The target is a bacterial YqcC-like domain-containing protein.

Target sequence: MADQHLAIAHTLRAITAEMQRQKMWQDKPPTAEQLGSKLPFCVDTLTFVQWLQWIMFPRLFVIIETASTLPNNSNMANMAEQALKSETADTEKLLALVVQLDKDINGH

Starting nanobody, numbered sequentially along the chain: QVQLQESGGGLVQAGGSLRLSCAVSGISFIPIFMYWYRQAPGKQRELVAIIIISGETAYADSAKGRFTISRDNTKNTVYLQMDNLKPEDTAVYYCNAKDVYNSYWGQGTQVTVSS

Computed backbone of the complex, before any changes:
């Protein structure tokens, strides 16, 4: 638990740094309507990188802060692979970090 | 410039209910994290509830099943509905707004639960 939560926090910091380097990190949040999507990954209202920053990161931060049980069977990597194909930036490092985050959450 | 103003506290008998409000002003963004904390005399400040920007919530064990945190994005206001109150819930309740870089606190509102 504690080691797993530390690994997740480390990977989240690395994803943040990579998103900042690629100019994908936003300072202003999406609208409340966009954030309230009922679809997986908010696919109708957010890009994948917006979903990471504004949905997944706060969710994981709360889990870590409250020492709560992590979700099982995380598989963000499949969505990341599809969503990042359309980016003009070199997304190989970001994809690798999302794969690592899945492994950290799943206990690998 | 960012100001948090709690309201809704007061004196209530055990078993009663109160609804606390926290109005957030002076910001051009939606706070990522909104918290309720409380501090009883002689005790450390403790977490009561969290609501994050997506609307997802988390609760301390002492609050689960009795308290409900919510937010109204149109009013930029966070609420804490407190039901089945007990004397041990007596405390000053604080609203806290947090983002990646900053943390802002309100002045607190007193909740007193009499037996």
């Amino acid at each position: 638990m504690a080691d797993q939560h530390l690994a997740i926090a480390h990977t989240l910091r690395a994803i943040t740094a990579e998103m900042q380097r690629q100019k994908m990190w936003q300072d202003k949040p999406p609208t409340a309507e966009q954030l309230g999507s009922k679809l997986p990954f908010c696919v109708d209202t957010l890009t994948f990188v917006q979903w990471l920053q504004w949905i997944m990161f706060p969710r994981l931060f709360v889990i870590i802060e409250t020492a709560s049980t992590l979700p099982n069977n995380s598989n963000m990597a499949n969505m990341a692979e599809q969503a990042l194909k359309s980016e003009t930036a070199d997304t190989e490092k970001l994809l690798a970090l999302v794969v690592q985050l899945d492994k950290d959450i799943n206990g690998h | 410039q960012v100001q948090l103003q709690e309201s809704g506290g007061g004196l209530v008998q055990a078993g009663g209910s109160l609804r606390l409000s926290c109005a957030v002003s002076g910001i051009s963004f939606i706070p990522i994290f909104m918290y309720w904390y409380r501090q009883a005399p002689g005790k450390q400040r403790e977490l009561v509830a969290i609501i994050i920007i997506s609307g997802e919530t988390a609760y301390a064990d002492s609050a689960k099943g009795r308290f409900t945190i919510s937010r109204d994005n149109t009013k930029n206001t966070v609420y804490l509905q407190m039901d089945n109150l007990k004397p041990e819930d007596t405390a000053v309740y604080y609203c806290n707004a947090k983002d990646v870089y900053n943390s802002y606190w309100g002045q607190g509102t007193q909740v007193t639960v009499s037996s």

All structures and binding outcomes here are computed by a model rather than measured.

Round 1 makes two CDR2 replacements, I53V and E56G. I53 rests against the target's P29 and L35, while E56 forms a salt bridge with its R59. Predicted affinity falls sharply. The model cannot place this binder reliably, perhaps because it gives up nonpolar surface and a charge pair at once.

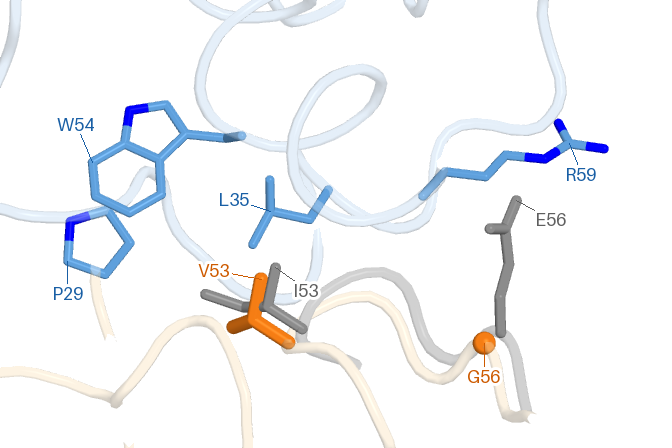
I53V and E56G near P29, L35, W54 and R59, with old side chains gray, new ones orange and target residues blue. Throughout, dashed lines are the polar contacts of just the one model drawn; the description keeps to bonds found in a majority of the models.

Round 2 tries I32V in CDR1 and A58K in CDR2. I32 lies against the target's W54 and P58, and A58 just grazes its V62. Predicted affinity rises, making this the parent, the design that later replacements build on. Valine keeps both contacts and lysine reaches V62 more fully, though either could explain the gain.

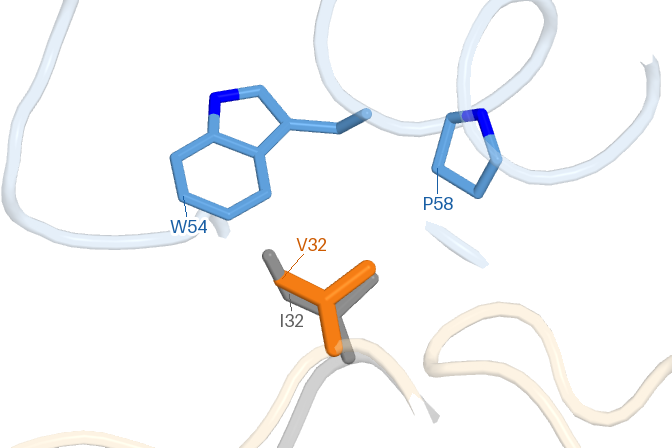
I32V beside the target's W54 and P58.

Round 3 combines V32A, at that same W54 and P58 contact, with N102D and S103D, two CDR3 positions without a steady partner. The result is a steep fall in predicted affinity. No dependable pose emerges. Alanine may be too small, or the added negative charges may be unwelcome.

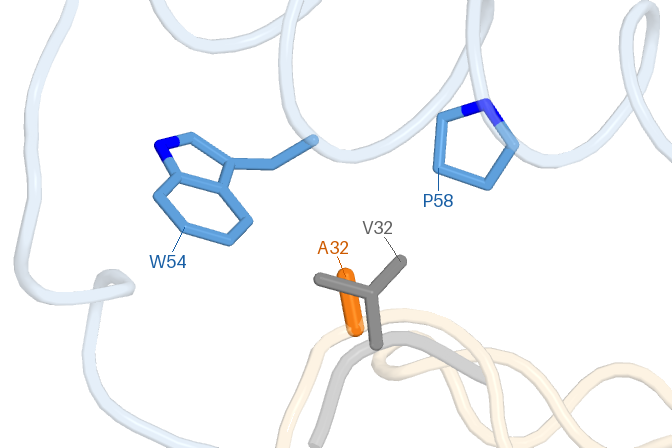
V32A with the target's W54 and P58.

In round 4 the only replacement is Y35R, at a CDR1 tyrosine that leans on the target's E65 and hydrogen-bonds to it. Predicted affinity drops a long way. Arginine forms a salt bridge with E65, but the binder's K98 loses its own, so the new charge seems merely to displace an existing partner while sacrificing the ring.

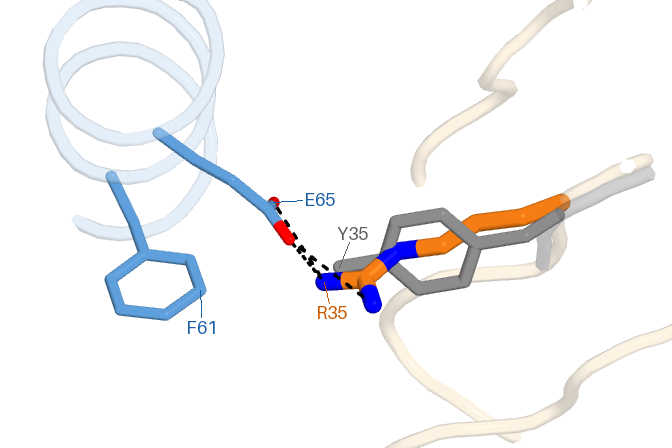
Y35R near the target's F61 and E65.

Round 5 brings F29W, Y35P and Y101F. F29 sits against the target's P29, Y35 holds its E65, and Y101 in CDR3 has no regular contact. Predicted affinity falls. F101 finds the target's R13 and T16, but W29 only brushes D27, P35 has no steady partner, and the binder's F33 trades P58 for E65. The losses in CDR1 plausibly outweigh the new contacts.

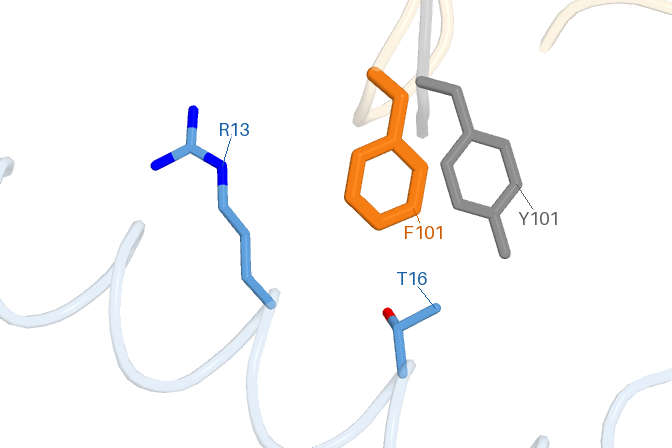
Y101F by the target's R13 and T16, with the old binder laid onto the new pose.

Round 6 tests V32F alone, where valine meets the target's W54 and P58. Predicted affinity plunges. The model finds no convincing arrangement, suggesting that a phenyl ring is too bulky for a site that accepts valine or isoleucine.

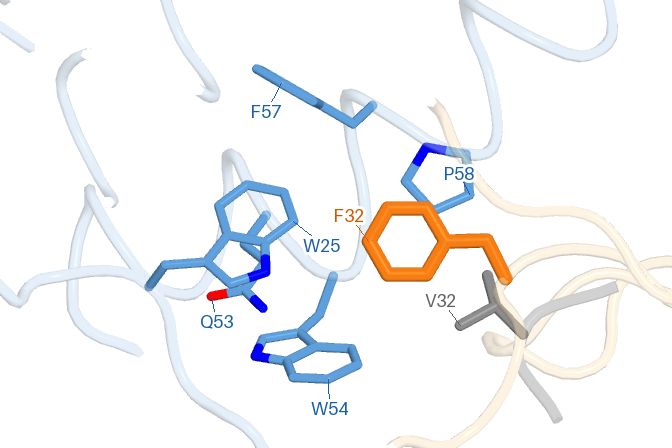
V32F among the target's W25, Q53, W54, F57 and P58.

Round 7 changes CDR2 with I50M, I52D and K58Y. I50 and K58 touch the target's V62, and I52 touches its P58. Here predicted affinity falls heavily, and the binder's placement is uncertain. A charged aspartate against nonpolar proline is one suspect, but the three effects cannot be separated.

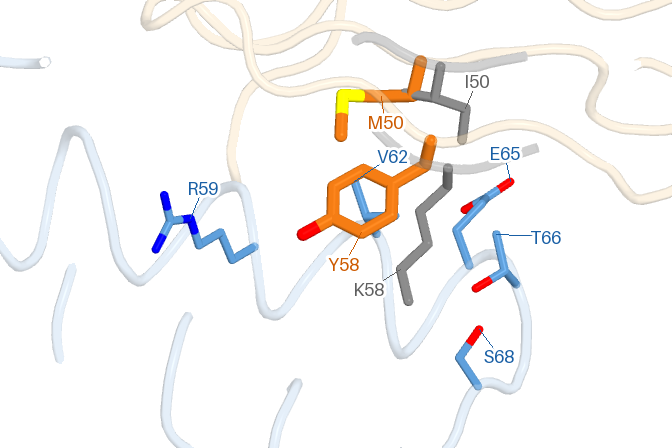
K58Y and I50M near the target's R59, V62, E65, T66 and S68.

Round 8 pairs I30L, at a CDR1 position with no lasting contact, with I52T, facing the target's P58. Predicted affinity ends up far below the parent's. T52 still meets P58 and L30 remains unengaged, so the contacts do not explain the loss.

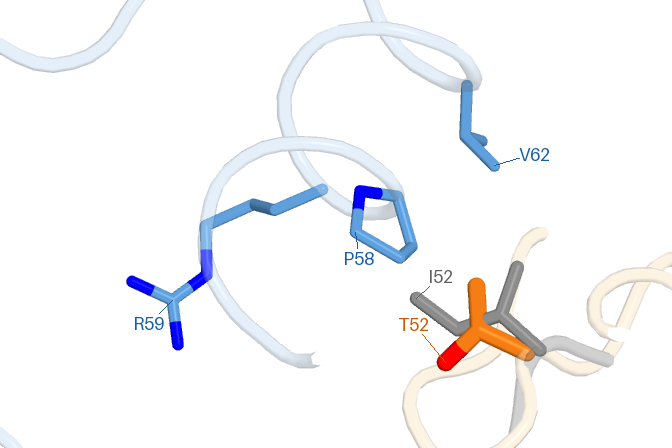
I52T alongside the target's P58, R59 and V62.

Round 9 makes I53L and Y101T. In the parent, I53 nestles against the target's P29, L35 and W54, while Y101 has no steady partner. Predicted affinity goes down. Leucine keeps all three neighbors and T101 gains none, leaving no clear cause, although the different branching at 53 could matter.

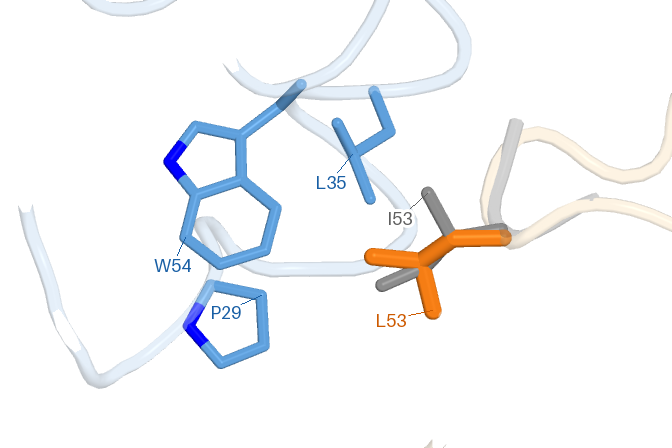
I53L against the target's P29, L35 and W54.

Round 10 puts I53F into that same patch of P29, L35 and W54. A large fall in predicted affinity follows. No trustworthy pose is found, probably because the rigid ring does not fit where isoleucine does.

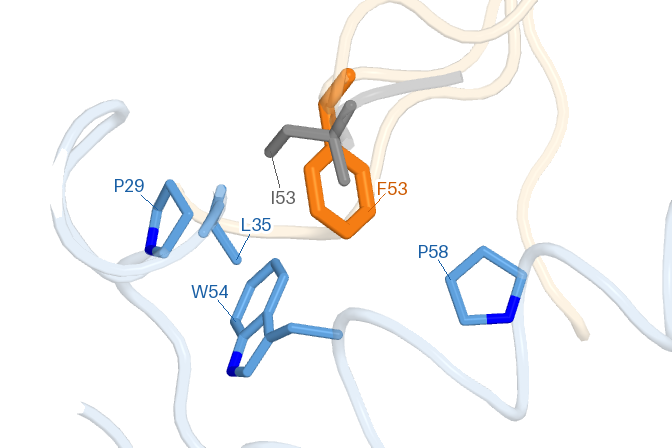
I53F with the target's P29, L35, W54 and P58.

Round 11 tries I30V and K58V. I30 makes no consistent contact, and K58 lies against the target's V62. Predicted affinity holds about level, and the parent stays. V30 skims the target's P29 and V58 keeps V62, hinting that position 58 does not need its charge here.

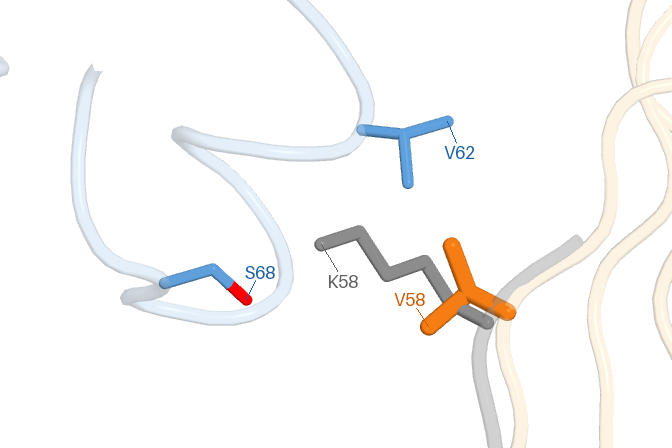
K58V near the target's V62 and S68.

Round 12 combines F33V, I52T and V100F. F33 in CDR1 covers the target's P58, F61 and V62, I52 touches P58, and V100 in CDR3 touches W25. Predicted affinity rises, and all three replacements carry forward. F100 reaches the target's A9, L12, R13, F57 and F61, while V33 keeps P58 and V62 and T52 keeps P58. The binder's I30 picks up P29 and K98 picks up F61, though Y35 loses E65 and I53 loses L35. Moving aromatic bulk from 33 to 100 may cover the nonpolar surface better, but no single replacement can be credited.

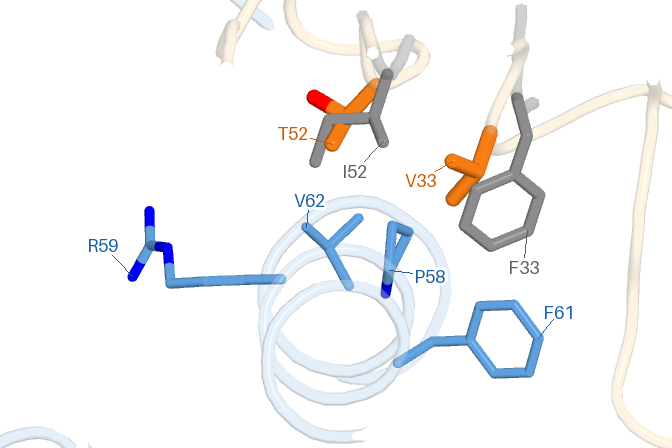
F33V and I52T facing the target's P58, R59, F61 and V62.

Round 13 makes T52I and Y101F, where T52 meets the target's P58 and Y101 lightly touches its R13. Predicted affinity falls. I52 retains P58 and the binder's E56 settles against R59, but F101 has no steady contact, and K58 loses a contact with the target's T66 and a hydrogen bond to S68. Both replacements remove a hydroxyl, and either might disturb the fit.

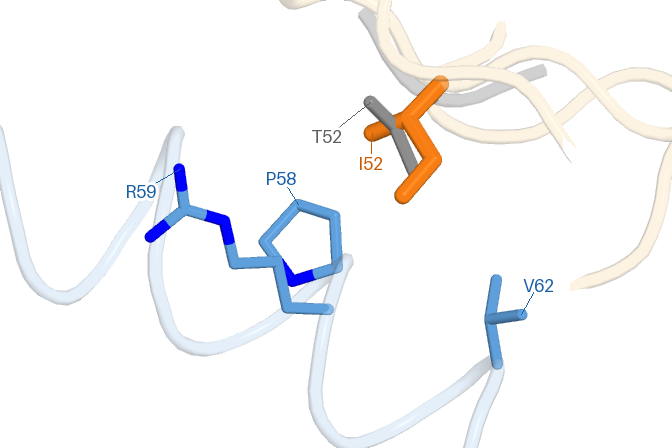
T52I beside the target's P58, R59 and V62.

Round 14 is the single replacement I50P, at a contact with the target's V62. Up goes predicted affinity, and this becomes the parent. Proline keeps V62, while the binder's V32 gains F61, Y35 regains E65 and framework L47 reaches T66. K58 lets go of T66 and S68, and K98 loses its salt bridge to E65. The compact ring may let the surfaces settle more snugly.

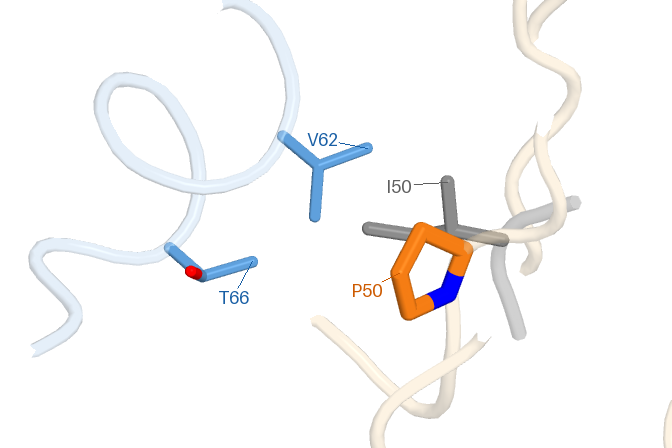
I50P near the target's V62 and T66.

Round 15 tries P50L, K58N and F100I. P50 touches the target's V62, K58 is now unengaged, and F100 in this parent sits among W25, Q53, W54, F57 and F61. Predicted affinity falls steeply. L50 keeps V62 and N58 stays unengaged, but I100 meets L12 and R13 instead of the aromatic cluster. Despite some new contacts elsewhere, the binder's L47 loses T66 and Y101 loses a hydrogen bond to Q20. Leaving the cluster is a likely cost, and extra bulk at 50 may add to it.

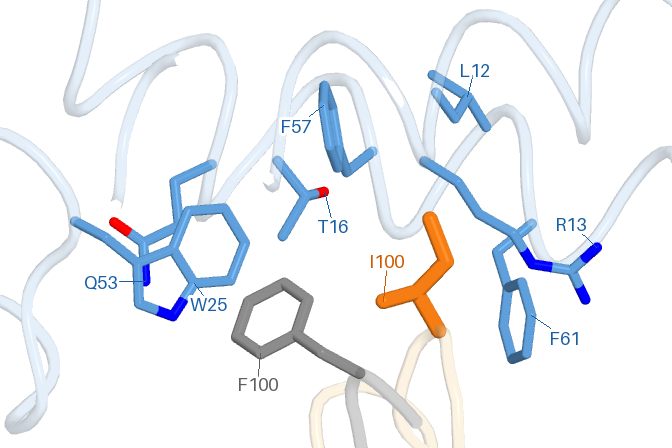
F100I amid the target's L12, R13, T16, W25, Q53, F57 and F61.

Round 16 makes D99Y, at a CDR3 aspartate that just brushes the target's F61. Predicted affinity drops sharply. Tyrosine hydrogen-bonds to the backbone of the target's D27 and leans on W54, but the pose shifts. The binder's I30 and P31 gain contacts, while V32 loses W54 and F61 and T52 loses P58. The new interactions seem to come at the expense of central ones.

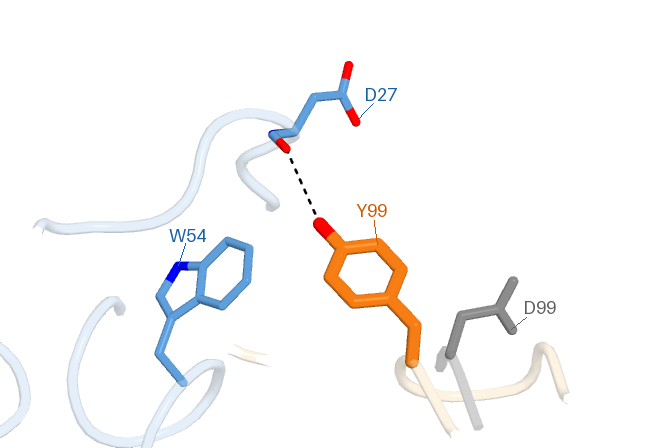
D99Y with the target's D27 and W54.

Round 17 pairs D99Y, at that light F61 contact, with F29Y, whose phenylalanine has no steady partner in the parent. Predicted affinity rises, and both are kept. Y99 again bonds to the target's D27 backbone, which Y29 approaches with only a light touch on that residue, and this time V32 and T52 hold their contacts. The binder's Y101 trades Q20 for hydrogen bonds to T16 and the L12 backbone, and rests on R13. Only F29Y separates this design from round 16, so it appears to let Y99 fit, though its faint contact does not show how.

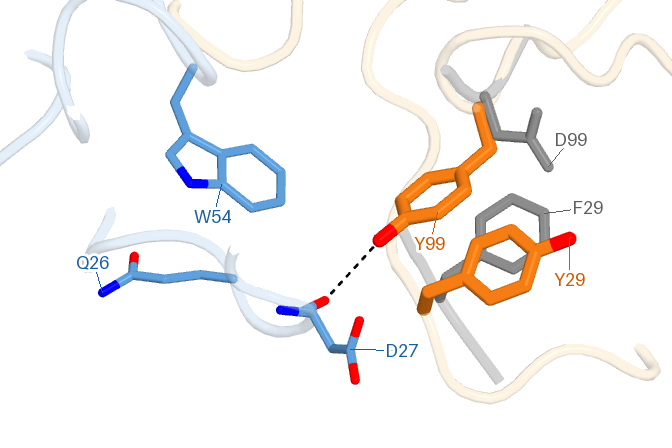
D99Y and F29Y near the target's Q26, D27 and W54.

The round 17 design is the best overall, with a confidently modelled interface and predicted affinity far above the start. It carries F29Y, I32V, F33V, I50P, I52T, A58K, D99Y and V100F.

Final sequence: QVQLQESGGGLVQAGGSLRLSCAVSGISYIPVVMYWYRQAPGKQRELVAPITISGETKYADSAKGRFTISRDNTKNTVYLQMDNLKPEDTAVYYCNAKYFYNSYWGQGTQVTVSS

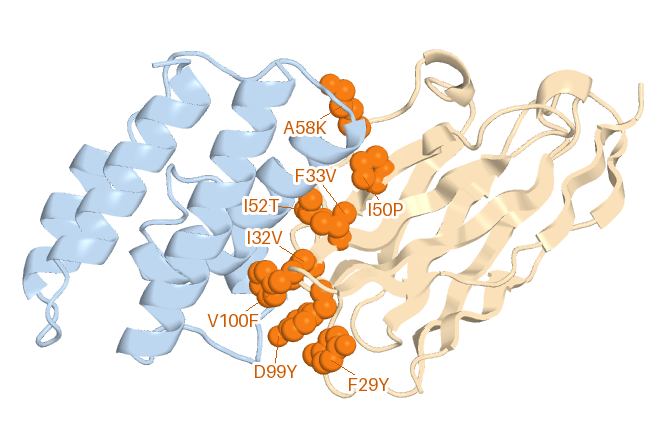
The final complex, with the target pale blue, the binder pale orange and side chains that differ from the start as orange spheres.

Against this target, the predictions favor compact side chains over the helical patch of W54, P58, F61 and V62: valine at binder positions 32 and 33, proline at 50 and, in this combination, threonine at 52. Isoleucine suits position 53, against the target's P29, L35 and W54. The best design puts its main aromatic bulk in CDR3, with F100 among the target's W25, W54, F57 and F61.

Around that core, the favored design uses tyrosines and one charge pair. The binder's Y35 and Y37 engage the target's E65, Y101 bonds to T16 and the L12 backbone, Y99 bonds to the D27 backbone, and E56 pairs with R59. The predictions argue against phenylalanine at 32 or 53, arginine at 35, and tyrosine at 99 without its companion at 29.